Scientist: Which surface of the target does this binder cover? The target is an ACT domain-containing protein from Desulfobacterales, and the binder is a nanobody.

Target sequence: MNSTFFRGAWPYAVLDPGEKLPLWAGPAVLLSVTRTQAETTVVCQEENVPAGITCNRSWRCLRVGGVLDFSQTGILSSLTAPLAEEGIPVYVLSTFSTDLILIKEKDLFLAMLALTRSGNRVFSENGQEWLP

Starting nanobody: QVQLVESGGGLVQAGGSLRLSCAASGFTYSPLGTHWYRQAPGKEREWVAAIDNRYGSGHYADSVKGRFTISRDNAKNTVYLQMNSLKPEDTAVYYCNVFTLDEYYELLQYWGQGTQVTVSS

Predicted starting complex, target first:
């Protein structure tokens, strides 16, 4: 599977559950907002997050390549299974047309190795392929 | 200017040992890790071993497990590949490859020029 790492780092920021979406969250290349009764979670560019906001930082974002059909199976697992085998934690955000896999920067080298050894092709945002 | 210089290749008899070095210089950003690859004539480039810069853990292709050991000397910015119990099928040009991040968190990679390893029977 062809997949692309976004530039930049993508914190998971947490806000109070009723809090309006803050202006600092966008504009962004990626903006994800998940709201439950317990919390509002924002994933955005790391430099956008103000001091004092509780967040887990230094996530890198891998976009699954192509346009995924809702009827397709096994695409996400073909990427996440090699990562799990190496003990690499991931978070997944799904969009209408694709999945985004978040990987800690500290695990990035091992993640790239695991993905490429499993037959996946990984690209930078400028289109350069990372060779196994 | 970024430079990766491999050294330590040469001619050795089967069963012998060599230690390859990959000396890194000119990096603005700390490397994430180092791979060793090899390529024999008429064959595709083959992954051999890797060392993660943060954890220092070594990872190996099945064909070299137990015979090769990858290590790093942080003070010298040098990665080593200790190759023991060498076989004629280990004959190849060995390349190091280094990954880093720039100020925009873009993944960059660099390749050395290669060092020849020849294992005679």
């Amino acid at each position: 599977m062809n997949s692309t790492f976004f530039r930049g780092a993508w914190p998971y920021a947490v806000l109070d559950p009723g809090e309006k979406l803050p202006l600092w969250a966008g504009p962004a290349v990626l903006l994800s907002v998940t709201r439950t009764q317990a919390e509002t979670t924002v994933v955005c560019q790391e430099e956008n997050v103000p001091a004092g906001i509780t967040c887990n930082r230094s996530w890198r974002c891998l976009r699954v390549g192509g346009v995924l059909d809702f009827s397709q199976t096994g695409i996400l697992s073909s990427l996440t299974a090699p990562l799990a085998e190496e003990g690499i934690p991931v978070y997944v955000l799904s969009t209408f047309s694709t999945d985004l896999i978040l990987i800690k920067e500290k695990d990035l080298f091992l993640a790239m190795l695991a993905l490429t050894r499993s037959g996946n092709r990984v690209f930078s945002e400028n289109g350069q392929e990372w060779l196994p | 200017q970024v430079q990766l210089v491999e050294s330590g290749g040469g001619l050795v008899q089967a069963g012998g040992s060599l230690r390859l070095s990959c000396a890194a210089s000119g990096f603005t950003y700390s490397p994430l890790g180092t791979h060793w690859y090899r390529q024999a004539p008429g064959k595709e480039r083959e992954w051999v071993a890797a060392i993660d810069n943060r954890y220092g853990s070594g990872h190996y292709a099945d064909s070299v497990k137990g015979r090769f050991t990858i290590s790093r000397d942080n003070a010298k910015n040098t990665v080593y590949l200790q190759m023991n119990s060498l076989k004629p099928e280990d004959t190849a040009v060995y390349y190091c490859n280094v990954f880093t991040l720039d100020e925009y968190y873009e993944l960059l990679q660099y390749w050395g020029q290669g060092t020849q390893v020849t294992v005679s029977s």

Colleague: It covers a largely hydrophobic helical face, along with loops near both ends of the target chain. The structures come from models, and the binding effects are computed from them rather than measured. Numbering runs sequentially along each chain, without an antibody scheme.

Scientist: True or false: phenylalanine in place of the binder's Leu32 would boost predicted affinity.

Colleague: False; predicted affinity goes down. Leu32, in CDR1, rests against the target's Phe109, and the mutant has no reliable bound arrangement. A rigid ring may not fit where leucine does.

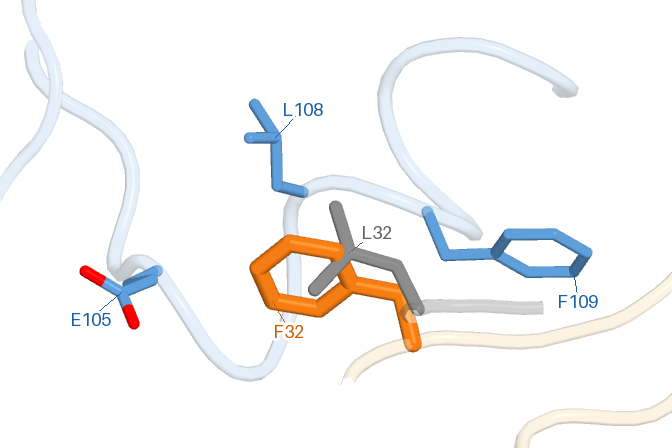
Phenylalanine (orange) in place of binder Leu32 (gray), with target Glu105, Leu108 and Phe109 in blue. Here and below, any dashes link polar atoms that lie close in one sampled model; the description keeps to bonds found in a majority of the models.

Scientist: Can methionine in place of the binder's Gly33 be regarded as beneficial?

Colleague: No, it is predicted to be highly detrimental. This CDR1 glycine only grazes the target's Phe109. The mutant cannot be placed with confidence, so I can only infer that a long side chain lacks room or disturbs the loop.

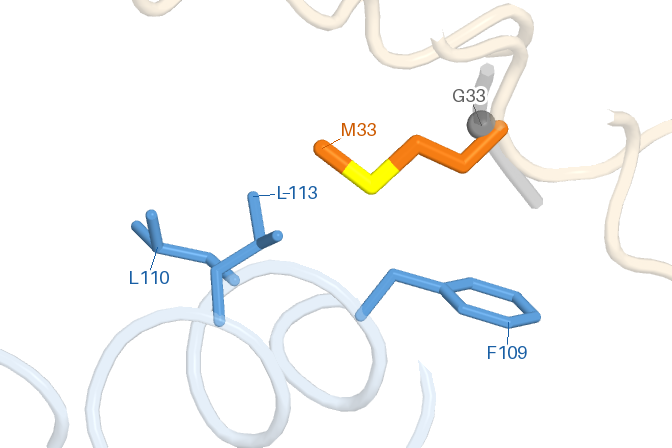
Methionine in place of binder Gly33, with target Phe109, Leu110 and Leu113.

Scientist: Would you keep or drop the mutant with tryptophan in place of the binder's Asp52?

Colleague: Drop it; predicted binding suffers badly. Asp52, in CDR2, lies against the target's Phe109, and with tryptophan no convincing complex emerges. The much larger side chain may crowd that spot.

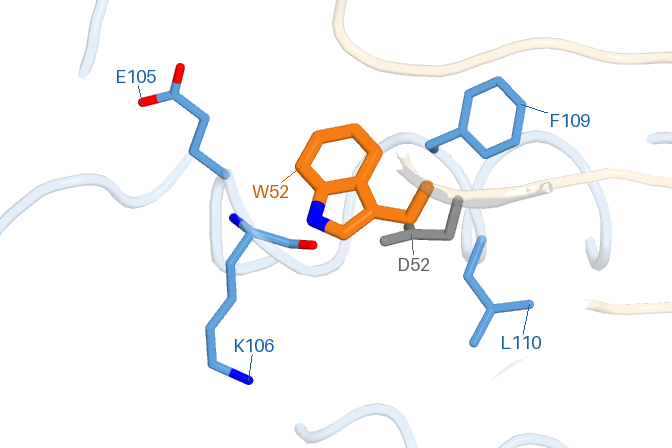
Tryptophan in place of binder Asp52, with target Lys106, Phe109 and Leu110.

Scientist: So if I introduce serine in place of the binder's Leu32, does predicted binding go down?

Colleague: Yes, it drops sharply in the prediction, and the mutant's placement is uncertain. Small, polar serine probably cannot replace leucine's hydrophobic contact with the target's Phe109. Since phenylalanine also does worse, both shape and hydrophobicity seem to matter.

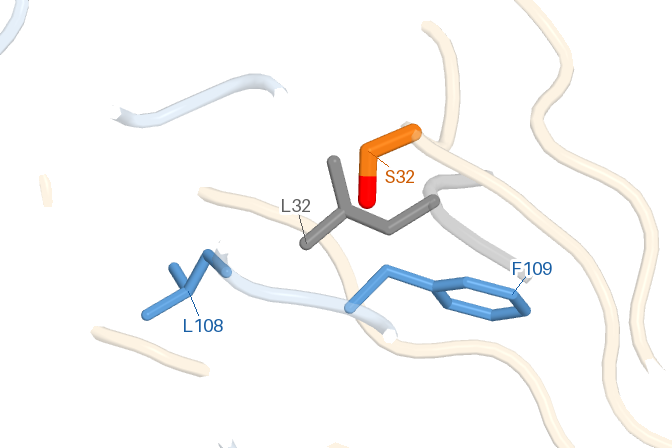
Serine in place of binder Leu32, with target Leu108 and Phe109.

Scientist: Is predicted binding lost with arginine in place of the binder's Thr34?

Colleague: Yes, predicted binding declines steeply. Thr34, in CDR1, only brushes the target's Phe109, and the mutant gives no trustworthy complex, so contacts explain little. A long, charged side chain might upset the nanobody's own packing.

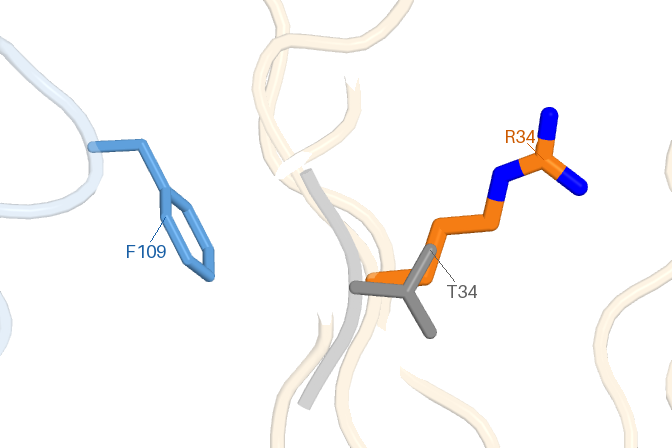
Arginine in place of binder Thr34, with target Phe109.

Scientist: What is your best estimate: does isoleucine in place of the binder's Leu107 strengthen, weaken or preserve binding?

Colleague: Preserves it, by this estimate. This CDR3 leucine touches the target's Phe5, Leu108, Met112 and Trp130. Isoleucine retains Phe5 and Met112, while the binder's Tyr105 gains packing against target Arg60, which may compensate. The swap is not carried forward.

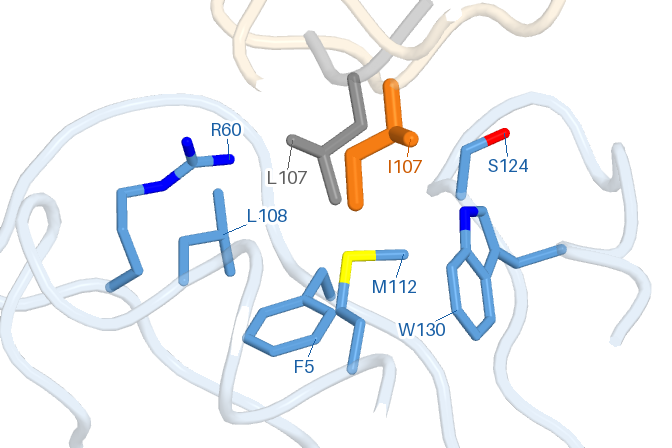
Isoleucine in place of binder Leu107, with target Phe5, Leu108, Met112 and Trp130.

Scientist: True or false: aspartate in place of the binder's Tyr105 would raise predicted affinity.

Colleague: False; predicted affinity stays level. This CDR3 position keeps its contact with target Gly8 and its backbone hydrogen bond to target Arg60, so the ring seems dispensable. Contact with target Ala9 goes, as does binder Leu107's with target Met112. The starting nanobody remains the best design so far.

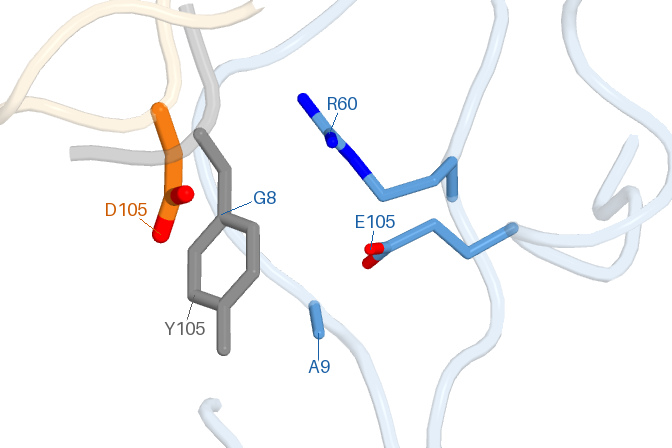
Aspartate in place of binder Tyr105, with target Gly8, Ala9 and Arg60.

Scientist: Can methionine in place of the binder's Phe99 be considered helpful for engaging the target?

Colleague: Yes, it is predicted to be beneficial. Phe99, in CDR3, meets the target's Phe109, Met112 and Trp130, and methionine keeps the two aromatic partners. No new contact explains the gain, though a flexible hydrophobic chain may settle more easily against those rings. This mutant becomes the best design so far.

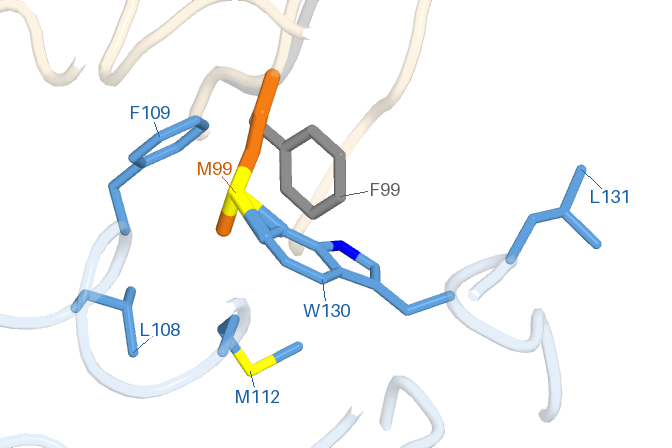
Methionine in place of binder Phe99, with target Phe109, Met112 and Trp130.

Scientist: Would you keep or drop alanine in place of the binder's Leu108?

Colleague: Either way; predicted binding doesn't shift. This CDR3 leucine has no consistent target contact, and alanine only skims the target's Trp130, so there seems little to lose. Leucine stays.

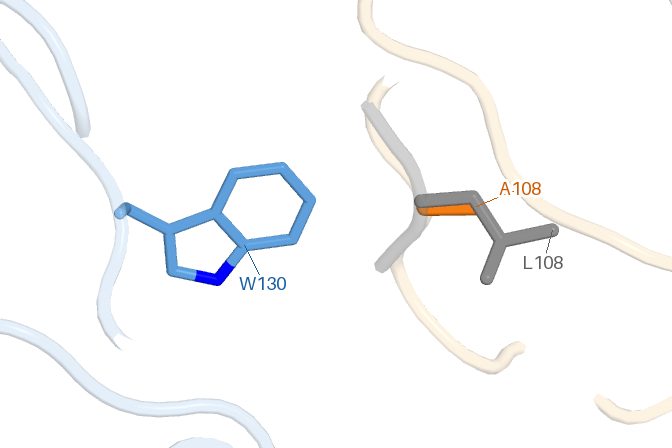
Alanine in place of binder Leu108, with target Trp130.

Scientist: If I put histidine in place of the binder's Tyr104, does modelled binding fall?

Colleague: No, it holds steady in the model. Tyr104, in CDR3, lightly touches the target's Arg7 and Gly8. Histidine makes a backbone-to-backbone hydrogen bond with that glycine, which needs no particular side chain. The swap is set aside.

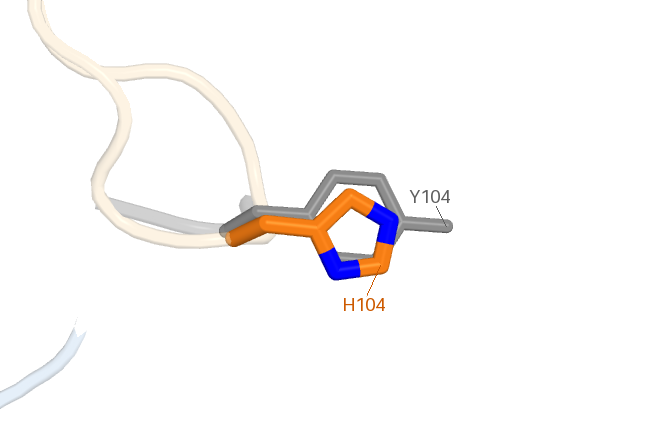
Histidine in place of binder Tyr104, with no target residue close enough to draw.

Scientist: Is predicted binding lost with isoleucine in place of the binder's Leu101?

Colleague: No, it is predicted to be preserved. This CDR3 leucine lies against the target's Glu105 and Leu108, while isoleucine keeps only Glu105. Similar size and hydrophobicity may suffice, but the design retains leucine.

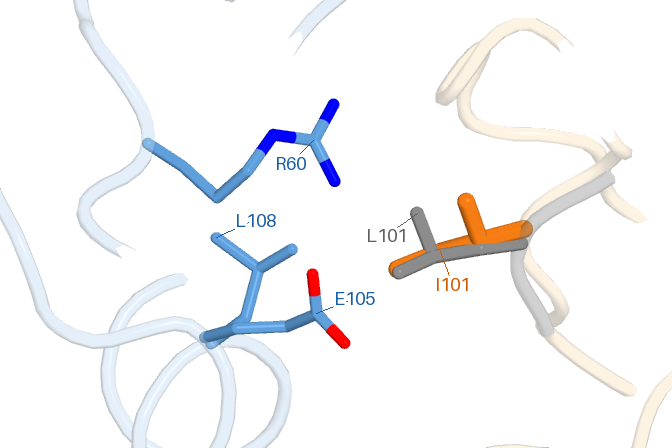
Isoleucine in place of binder Leu101, with target Arg60, Glu105 and Leu108.

Scientist: Could you estimate whether methionine in place of the binder's Asp52 strengthens, weakens or preserves binding?

Colleague: Weakens it greatly, by this estimate. Aspartate here nestles against the target's Phe109 and Leu110, while the mutant finds no dependable fit. Both methionine and tryptophan fare badly, suggesting a need for something short or polar despite the hydrophobic neighbours.

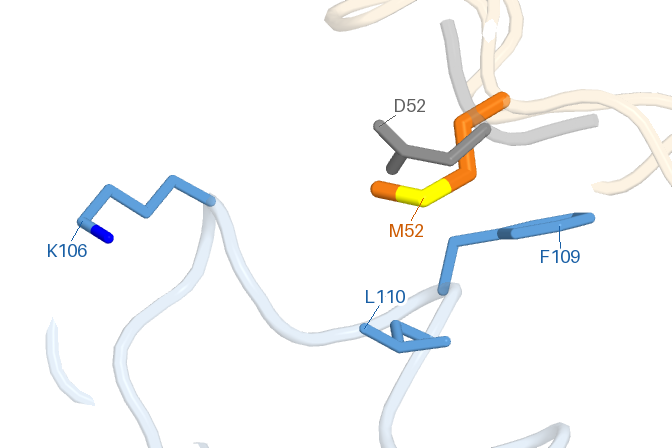
Methionine in place of binder Asp52, with target Lys106, Phe109 and Leu110.

Scientist: True or false: proline in place of the binder's Leu107 would boost computed affinity.

Colleague: False; computed affinity stays level. Of leucine's target partners, Phe5, Met112 and Trp130, proline keeps only the last. Binder Gln109 also loses its hydrogen bond to the backbone of target Glu129. The contacts don't explain why this costs so little. Leucine remains.

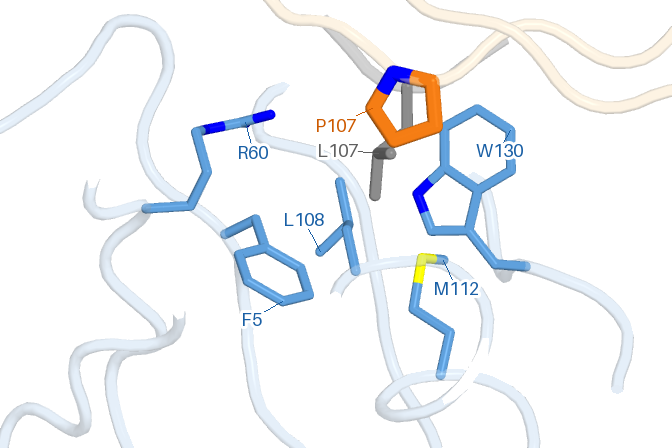
Proline in place of binder Leu107, with target Phe5, Met112 and Trp130.

Scientist: Can glycine in place of the binder's Ser30 be regarded as beneficial?

Colleague: No, it is predicted to be inconsequential. Neither residue at this CDR1 position touches the target consistently. A backbone hydrogen bond between binder Tyr60 and target Arg117 disappears without apparent cost. Serine stays.

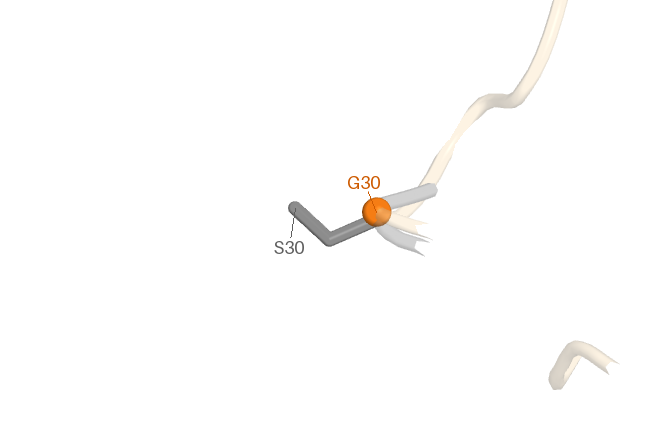
Glycine in place of binder Ser30, with no target residue near enough to show.

Scientist: Would you keep or drop serine in place of the binder's Arg54?

Colleague: Keep it; predicted binding improves. Arg54, in CDR2, lies against the target's Lys106. Serine holds that contact and adds a hydrogen bond to the lysine's backbone. That bond, plus removing a positive charge beside lysine, may outweigh the hydrogen bonds lost between binder Tyr55 and target Lys106, and between binder Tyr60 and target Arg117. The best design so far now carries Ser54 and Met99.

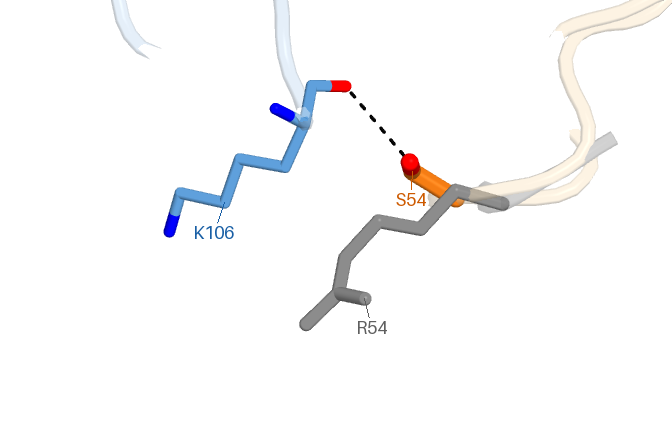
Serine in place of binder Arg54, with target Lys106.

Scientist: So with tyrosine in place of the binder's Leu108, does predicted binding go down?

Colleague: No, it is expected to hold steady. Both residues merely graze the target's Trp130, although binder Leu107 loses contact with target Met112. As with alanine, the position looks peripheral, and the swap is left out.

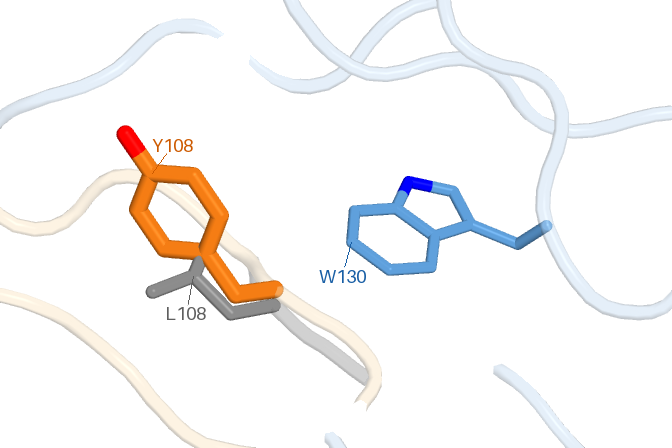
Tyrosine in place of binder Leu108, with target Trp130.

Scientist: Is predicted binding lost with aspartate in place of the binder's Tyr105, this time on the best design so far?

Colleague: No, predicted binding improves. Aspartate keeps tyrosine's packing against target Gly8 and Arg60 and adds a salt bridge to that arginine. Binder Leu101 also gains contact with target Phe5, and binder Glu106 no longer sits near the like-charged target Glu125. The bridge is absent when this swap is made on the starting nanobody, which may explain the different outcomes. Asp105 is carried forward.

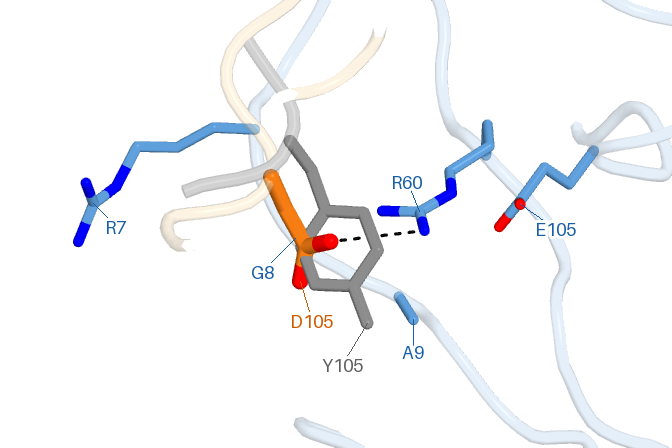
Aspartate in place of binder Tyr105, with target Arg7, Gly8 and Arg60.

Scientist: By your estimate, does methionine in place of the binder's Leu107 strengthen, weaken or preserve binding?

Colleague: Preserves it, by this estimate. Methionine keeps the target's Phe5, Met112 and Trp130 and adds its Leu108. Binder Leu32, Met99 and Trp111 also gain contacts with target Leu108, Trp130 and Leu131, respectively. The extra packing brings no clear benefit, so leucine stays.

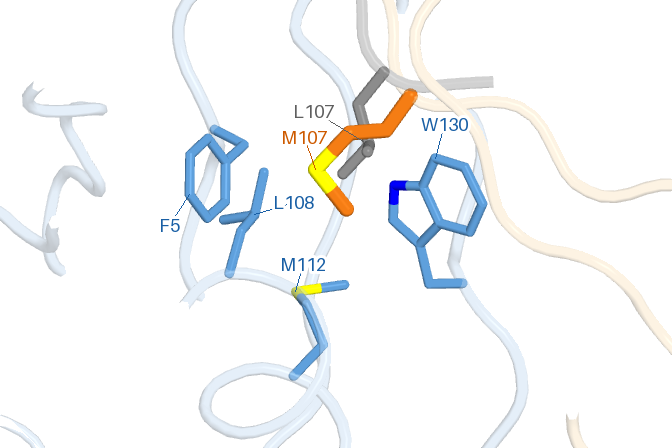
Methionine in place of binder Leu107, with target Phe5, Leu108, Met112 and Trp130.

Scientist: Which design comes out best overall?

Colleague: The one with serine in place of Arg54, methionine in place of Phe99 and aspartate in place of Tyr105. Its predicted binding is far better than the starting nanobody's, with moderate confidence in the modelled interface.

Final sequence: QVQLVESGGGLVQAGGSLRLSCAASGFTYSPLGTHWYRQAPGKEREWVAAIDNSYGSGHYADSVKGRFTISRDNAKNTVYLQMNSLKPEDTAVYYCNVMTLDEYDELLQYWGQGTQVTVSS

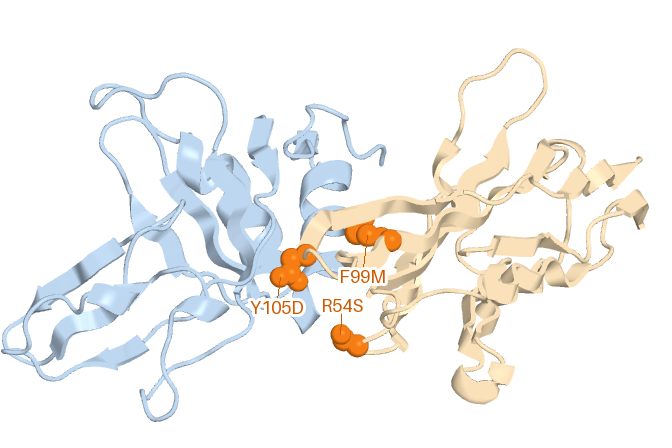
The final complex, with the target pale blue, the binder pale orange and the changed side chains as orange spheres.

Scientist: What does this target want from a binder?

Colleague: The predictions favor a close fit around the target's Phe109, supplied by binder Leu32, His35, Ala50, Asp52 and Met99, with flexible methionine preferred to phenylalanine at that last position. Binder Trp47, Tyr55 and His59 cover more of the helix, and Tyr37 meets target Pro132, though no swap tests them.

At the edges, they favor polar partners: small Ser54 on the binder bonds to the backbone of target Lys106, while acidic binder Asp105 and Glu106 pair with target Arg60 and Arg7. The benefit of Asp105 appears only in the design already carrying Ser54 and Met99. Binder positions 101 and 107 accept the nonpolar alternatives tried, and swaps at 30, 104 and 108 change little.

The predictions argue against disturbing the binder residues in CDR1 and CDR2 that flank target Phe109. Keep leucine at 32, and avoid long or bulky side chains at 33, 34 and 52.